The target was dihydrofolate reductase from the Patescibacteria group: MSAELSLIVAHDDKLGIAKNGLIPWHISADLKHFKKITYGYPIIMGRKTHQTIGQPLPGRTNIVVTRDSNYSAPGCLITHSLDEAINLAQSHDDRELFVIGGGELYRQTIDQADRLYVTKIEGDFGCDTFFPDYSRFKLTSQTKSQEGDYHFSFITLENPSFDSAPGST

The starting design was a 64-residue minibinder: MKEKYDNFDELLEAFEEEVKKIDPDNAGYYVQRKRFKYFPGLSDDATMEEVRKDFLATLEELKQ

Here is the predicted structure of the unmutated complex.
Amino acid sequence: MSAELSLIVAHDDKLGIAKNGLIPWHISADLKHFKKITYGYPIIMGRKTHQTIGQPLPGRTNIVVTRDSNYSAPGCLITHSLDEAINLAQSHDDRELFVIGGGELYRQTIDQADRLYVTKIEGDFGCDTFFPDYSRFKLTSQTKSQEGDYHFSFITLENPSFDSAPGST
Amino acid sequence: MKEKYDNFDELLEAFEEEVKKIDPDNAGYYVQRKRFKYFPGLSDDATMEEVRKDFLATLEELKQ
């Protein structure tokens, strides 16, 4: 049995996730939600996402995917392909593993993802990096929330290919 | 920067103002890293004084 592959993301009305390598919103509730979901599980990220975070996130196995054989990420496990990262994450946990960004890793993994954890943030924040279309995933949970002028929803979606397959469970 | 701040958000805002004087084009990058490092409930349990000292140390490094 292999761990489920989950993606976790916050995006705006245009599927935007970043602008000039930065998250253009500051929502404390989303950071708390991110920790609650990922704590105790392996997290997989690209080099640019690691550079944005700047240090390993505590309580999680931090795995960085980069083609740069000289890349240094103290406190993280460095891998050089998506398949290597997924295999390494699975050796650390048999329940669930998380892709946390960026846009390229989301694009490469979404078709094989079992679950999406999405924070939908109302508005257009002028992003230049985007999450892929996920309209085929089935909504299973939604909670509306607000922080200051930010309006957002925490939603969970499941891959219907596994739920609708004959004999899956 | 002040000797004391009431909360993390005030301290981070003061840090951002100082970084903008030194390296305005990258201020958002430095601020975001500090937010990920010290946001309560996400990362390390640091006191406000420990956070302030780290911010001051970072400002000193950026001036070089």

The site combined hydrophobic target residues, including L22, I23, L31, F34 and I53, with polar and basic ones such as H26, S28, Q55, K35 and R60. The binder met it mainly through its second helix and the loop that follows. All structures and effects on binding described here were computed by prediction, and none was measured in a laboratory. Each mutant was made from the best design so far, the incumbent, and compared with it.

## Mutant 1: Q32

Binder Q32 lay against target L22, I23 and T52 and hydrogen-bonded to the I23 backbone. With Q to M at position 32, the complex was predicted to be looser than the incumbent's. No reliable pose emerged, perhaps because methionine cannot replace the amide's hydrogen bond.

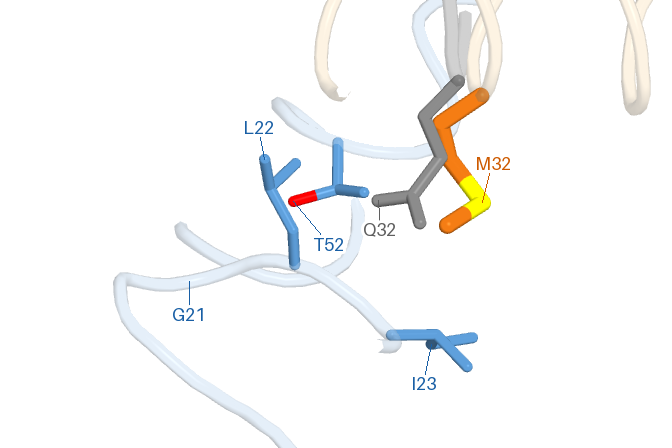
Q to M at position 32, with the old side chain gray, the new one orange, and target G21, L22, I23 and T52 blue. The close-ups each come from a single predicted structure, whose polar contacts are dashed; the discussion ignores those that don't recur across predictions.

## Mutant 2: L42

Binder L42, in the loop, rested on target K35. With L to F at position 42 included, the binder was expected to track the incumbent closely. The ring contacted target L31 and F34 instead, apparently an even trade, and leucine stayed.

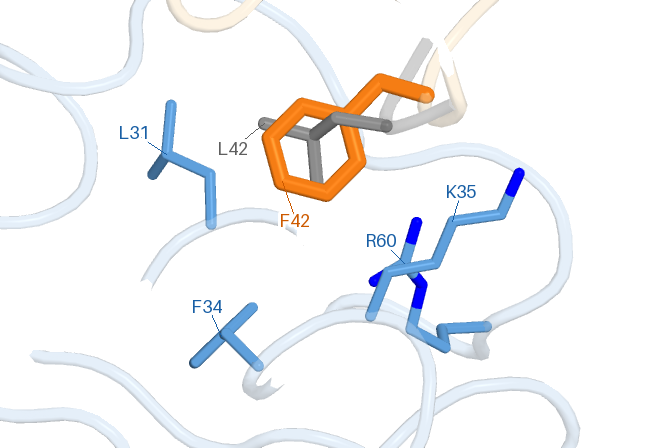
L to F at position 42, with target L31, F34, K35 and R60.

## Mutant 3: R35

On the second helix, binder R35 leaned against target H26 and L31. R to N at position 35 appeared detrimental to predicted binding. The mutant could not be placed with confidence, and asparagine may have been too short to reach those partners.

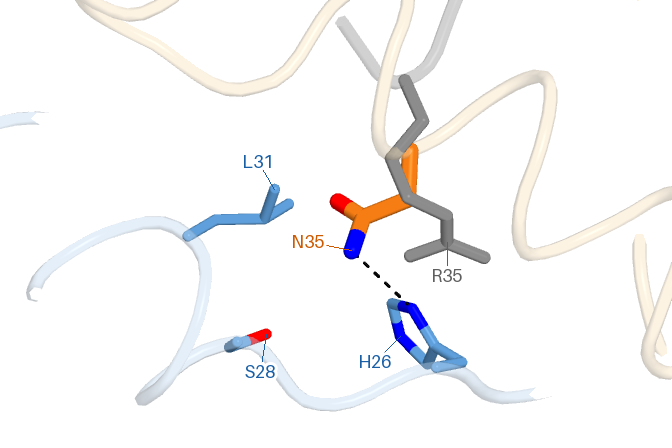
R to N at position 35, beside target H26, S28 and L31.

## Mutant 4: F36

Next along the helix, binder F36 sat against target I23 and I53. It seemed that F to H at position 36 left computed affinity lower. The pose was uncertain, but a smaller, more polar ring probably suited the isoleucines poorly.

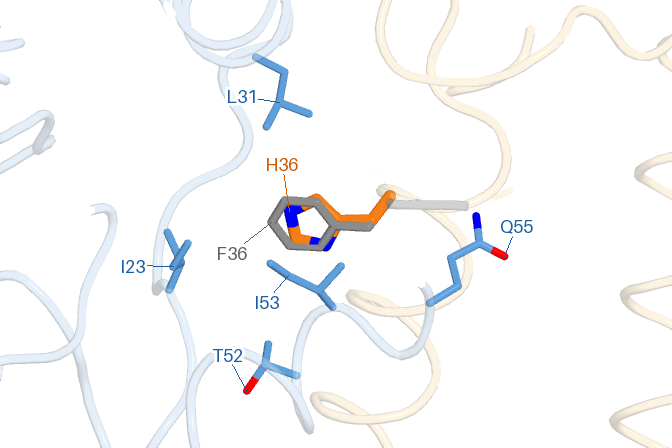
F to H at position 36, with target I23, L31, T52 and I53.

## Mutant 5: F36

F to Q at position 36 replaced the same ring, on target I23 and I53, with a flexible amide. As far as modelled binding went, this was detrimental. No convincing arrangement was found, plausibly reflecting the cost of burying an amide against hydrocarbon.

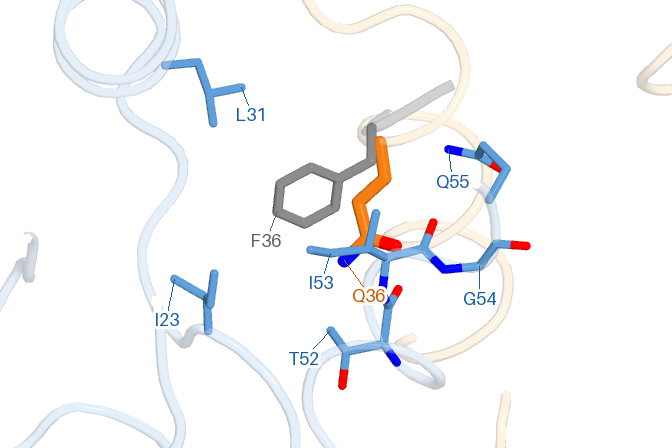
F to Q at position 36, laid onto the earlier design's pose, near target I23, L31 and I53.

## Mutant 6: F39

One helical turn further on, binder F39 contacted target S28, L31 and K32. The complex bearing F to K at position 39 was predicted to be looser than the incumbent's. Its geometry was unresolved, though lysine presumably gave up aromatic packing while bringing positive charge near target K32.

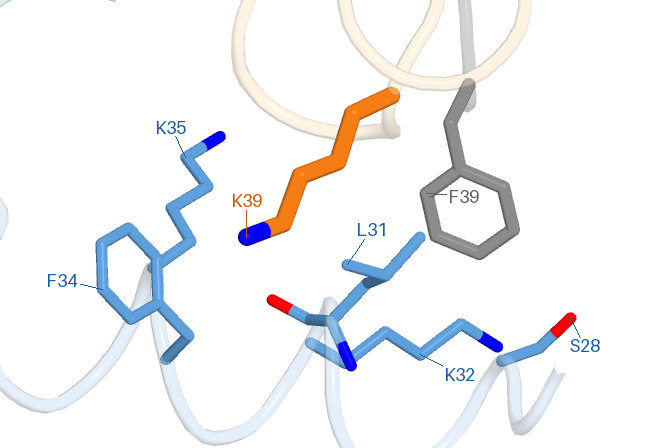
F to K at position 39, laid onto the earlier design's pose, near target S28, L31 and K32.

## Mutant 7: F36

F to A at position 36 cut the side chain touching target I23 and I53 back to a methyl group. As long as it carried this substitution, the binder was expected to underperform the incumbent. There was no dependable pose, but the result suggested that the position needed bulk as well as nonpolar character.

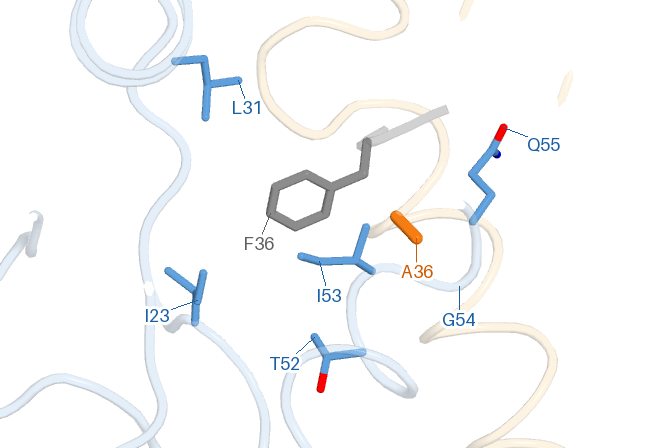
F to A at position 36, among target I23, L31, T52 and I53.

## Mutant 8: P40

Binder P40, near the end of the second helix, had no consistent contact with the target. P to M at position 40 appeared highly beneficial to predicted binding, and this mutant became the incumbent.

M40 packed against target L31 and F34, and its backbone hydrogen-bonded to target R60. Target T52 exchanged its contact with binder Q32 for one with F36, while the backbone of binder G41 lost its hydrogen bond to target K35. The flexible, nonpolar methionine probably covered hydrophobic surface that proline had left unused, and removing proline may also have eased the helix geometry.

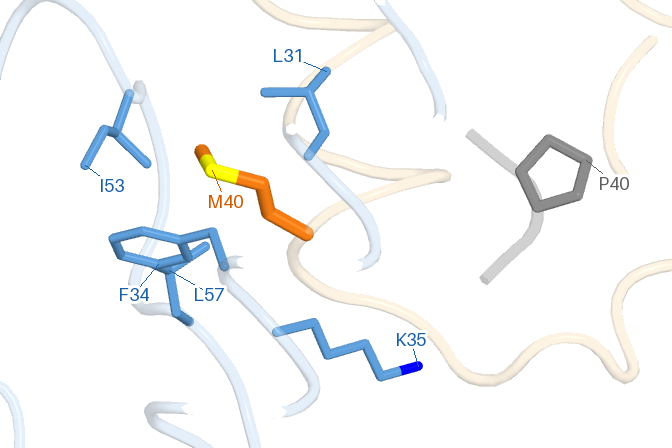
P to M at position 40, with the old binder laid onto the new pose, near target L31, F34 and L57.

## Mutant 9: R35

In the new incumbent, binder R35 touched target H26 and hydrogen-bonded to S28. R to T at position 35 seemed to leave predicted affinity lower. Threonine kept the H26 contact but not the hydrogen bond. Its short reach may have been responsible, and its branched side chain is also less at home in a helix.

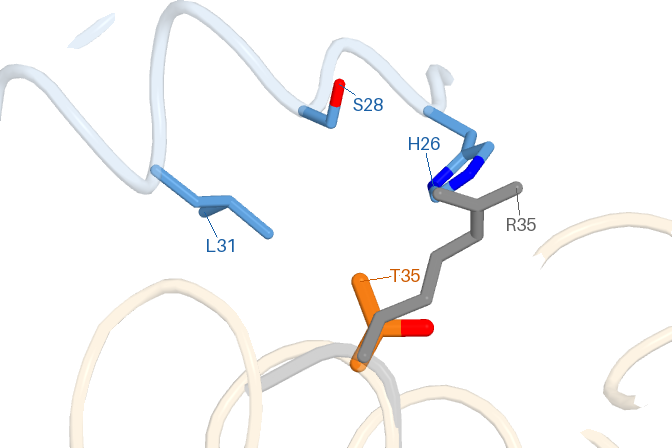
R to T at position 35, with target H26, S28 and L31.

## Mutant 10: R35

R to A at position 35 removed the side chain that reached target H26 and S28. For computed binding, the substitution was detrimental. Alanine only grazed target L31, although binder R33 gained a hydrogen bond to the backbone of target G54. Since alanine favors helices, lost contact seemed a likelier cause than helix strain.

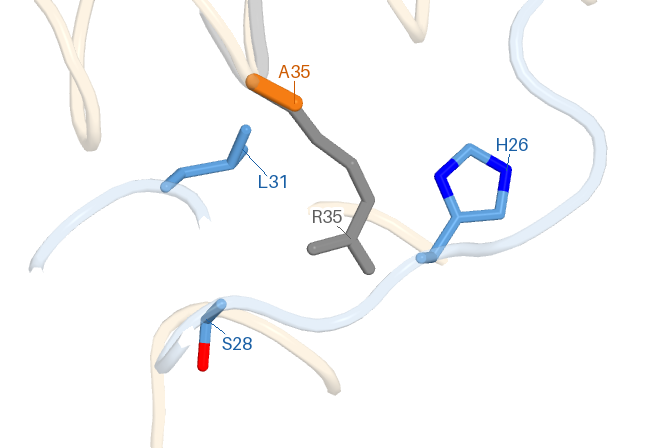
R to A at position 35, beside target H26, S28 and L31.

## Mutant 11: F36

Binder F36 now nestled among target I23, L31, T52 and I53. With F to Q at position 36, the modelled complex was likely looser than the incumbent's. Glutamine merely brushed those residues; binder Q32 regained target T52, and binder R33 lost target G54. Even with M40 present, the ring's packing apparently still mattered.

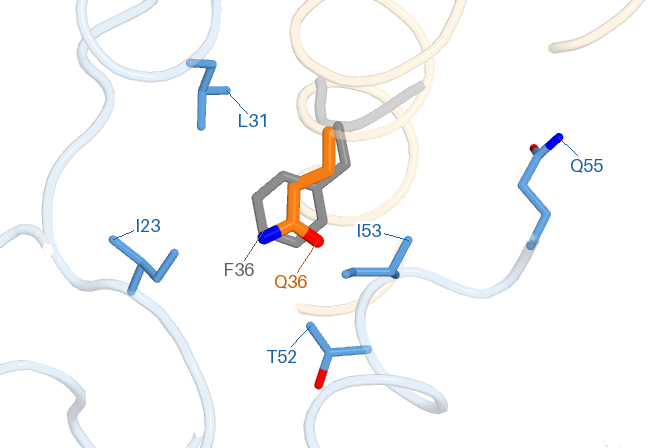
F to Q at position 36, among target I23, L31, T52 and I53.

## Mutant 12: L42

At this stage, binder L42 engaged target K35 through a backbone hydrogen bond. With L to A at position 42 included, the binder was predicted to outbind the incumbent, and it took its place.

Alanine lightly touched target K35 and P58, and binder D44 formed a salt bridge with that lysine. A smaller side chain may have let the loop settle more favorably, although phenylalanine's earlier neutrality argued against a simple size rule.

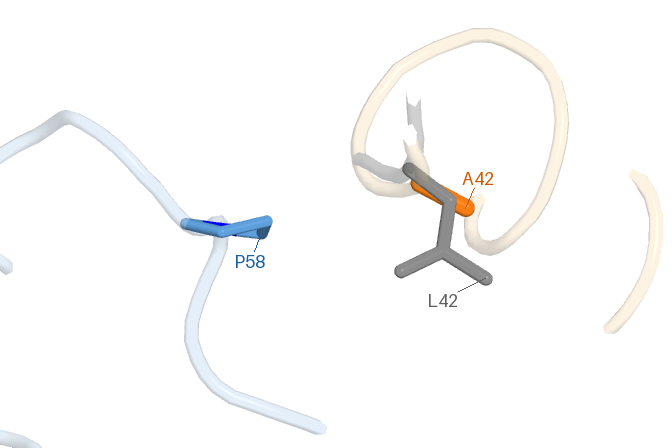
L to A at position 42, with target P58.

## Mutant 13: Q32

Binder Q32 still touched target L22 and hydrogen-bonded to the I23 backbone. Q to W at position 32 appeared severely detrimental to predicted binding. No trustworthy pose remained. The bulky indole probably could neither fit the space nor reproduce glutamine's hydrogen-bond geometry.

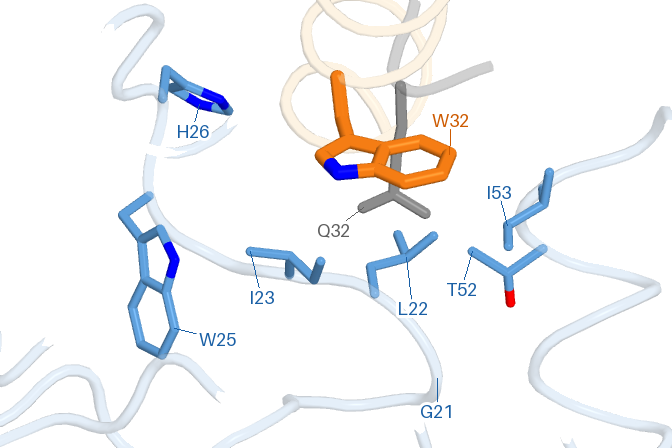
Q to W at position 32, near target L22, I23, W25 and T52.

## Mutant 14: Q32

Q to M at position 32 returned in this newer background, replacing the glutamine that met target L22 and the I23 backbone. It seemed to leave computed affinity lower. This time methionine lay against target L22, I23 and T52, but without the hydrogen bond, which suggested that packing could not make up for it.

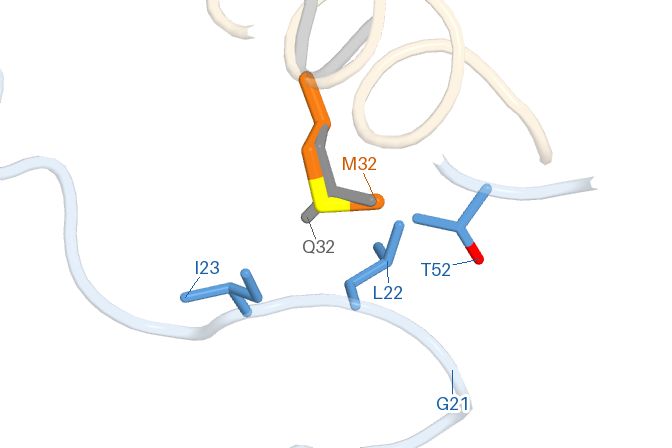
Q to M at position 32, with target G21, L22, I23 and T52.

## Mutant 15: R35

Binder R35 by now rested only on target H26. As far as predicted binding went, R to A at position 35 was detrimental. Alanine scarcely reached target H26 and L31, although binder D9 gained a hydrogen bond to target S28 and binder Q32 packed against target I23. Arginine's length or charge therefore seemed useful even without its own bond to S28.

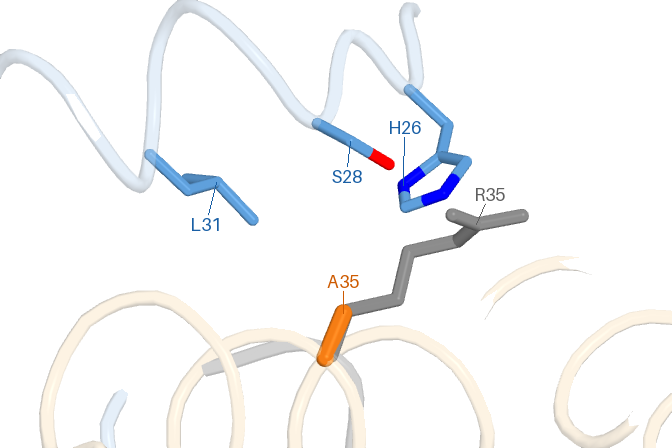
R to A at position 35, near target H26, S28 and L31.

## Mutant 16: Y29

Earlier in the second helix, binder Y29 made only glancing contact with target L22 and Q51. The complex bearing Y to L at position 29 was predicted to be tighter than the incumbent's, and the substitution was carried forward.

Leucine settled against target L22 and T52, while the salt bridge between binder D44 and target K35 disappeared. The compact aliphatic side chain probably fitted this patch better than the long, rigid phenol, and the salt bridge was apparently dispensable.

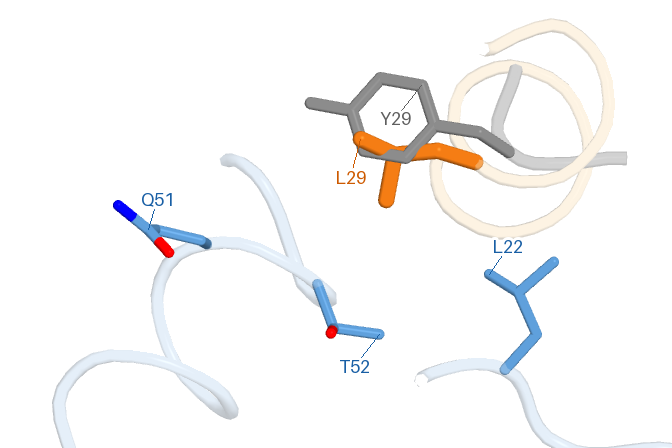
Y to L at position 29, with target L22, Q51 and T52.

## Mutant 17: E61

Binder E61, on the third helix, had no persistent target contact. With E to K at position 61, the binder was expected to keep level with the incumbent. Lysine found no steady partner either, which probably explained why reversing the charge mattered so little. Glutamate was retained.

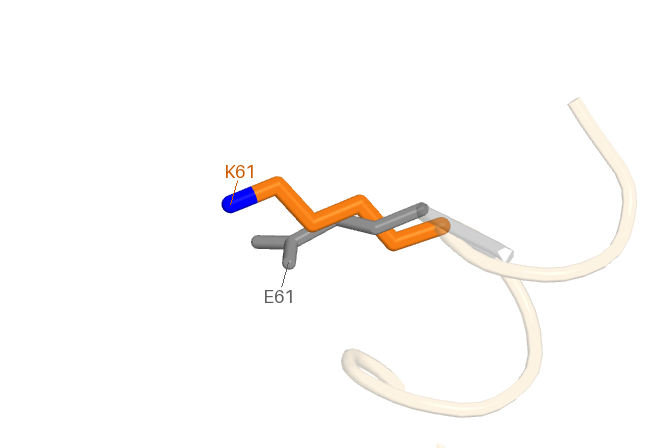
E to K at position 61, with no target residue close enough to draw.

## Mutant 18: M40

Binder M40 lay against target L31, F34 and L57, with its backbone hydrogen-bonded to R60. M to D at position 40 appeared detrimental to modelled binding.

Aspartate contacted target F34, K35 and L57, formed a salt bridge with R60 and hydrogen-bonded through its backbone to K35, but it lost L31. Target T52 passed from binder F36 back to Q32, and binder K37 left target Q55. The new polar interactions probably did not repay the cost of putting a charge against hydrophobic surface.

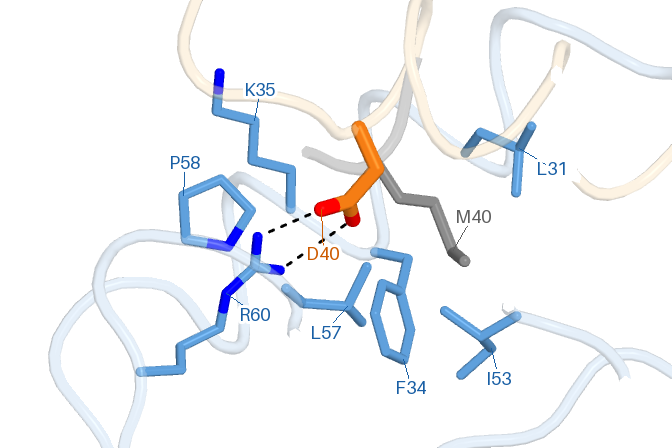
M to D at position 40, among target L31, F34, K35, L57 and R60.

## The resulting design

The best design overall was mutant 16: MKEKYDNFDELLEAFEEEVKKIDPDNAGLYVQRKRFKYFMGASDDATMEEVRKDFLATLEELKQ

It combined P to M at position 40, L to A at position 42 and Y to L at position 29. It was predicted to bind far better than the starting design, with a confidently modelled interface.

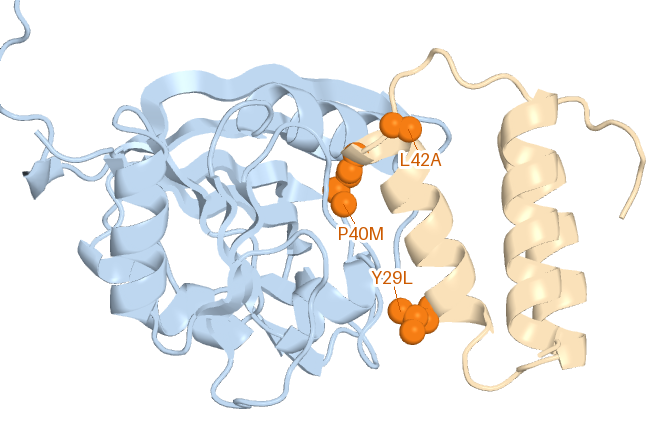
The whole final complex, with the target pale blue, the binder pale orange and the side chains that differ from the start as orange spheres.

## What this target wanted

The predictions favored a helix with a well-fitted hydrophobic face. Binder L29 met target L22 and T52; binder F36 covered target I23, L31, T52 and I53; binder F39 lay on target S28, L31 and K32; and binder M40 reached target L31, F34 and L57. Among the residues tried, that meant a compact aliphatic side chain at 29, phenylalanine at 36 and 39, and a flexible nonpolar chain at 40, where the largest predicted gain arose.

Alongside that face, they favored glutamine at binder position 32, bonded to the target I23 backbone, and arginine at 35, against target H26. Alanine was preferred at loop position 42, whose backbone bonded to target K35 in the final model. Binder R33 met target Q51 and G54, and binder K37 met target Q55, but neither was varied, so their importance remained untested.

The changes to avoid in the binder, by these predictions, were methionine or especially tryptophan at 32, short side chains at 35, small or polar ones at 36, lysine at 39, and aspartate at 40, even though it offered a salt bridge.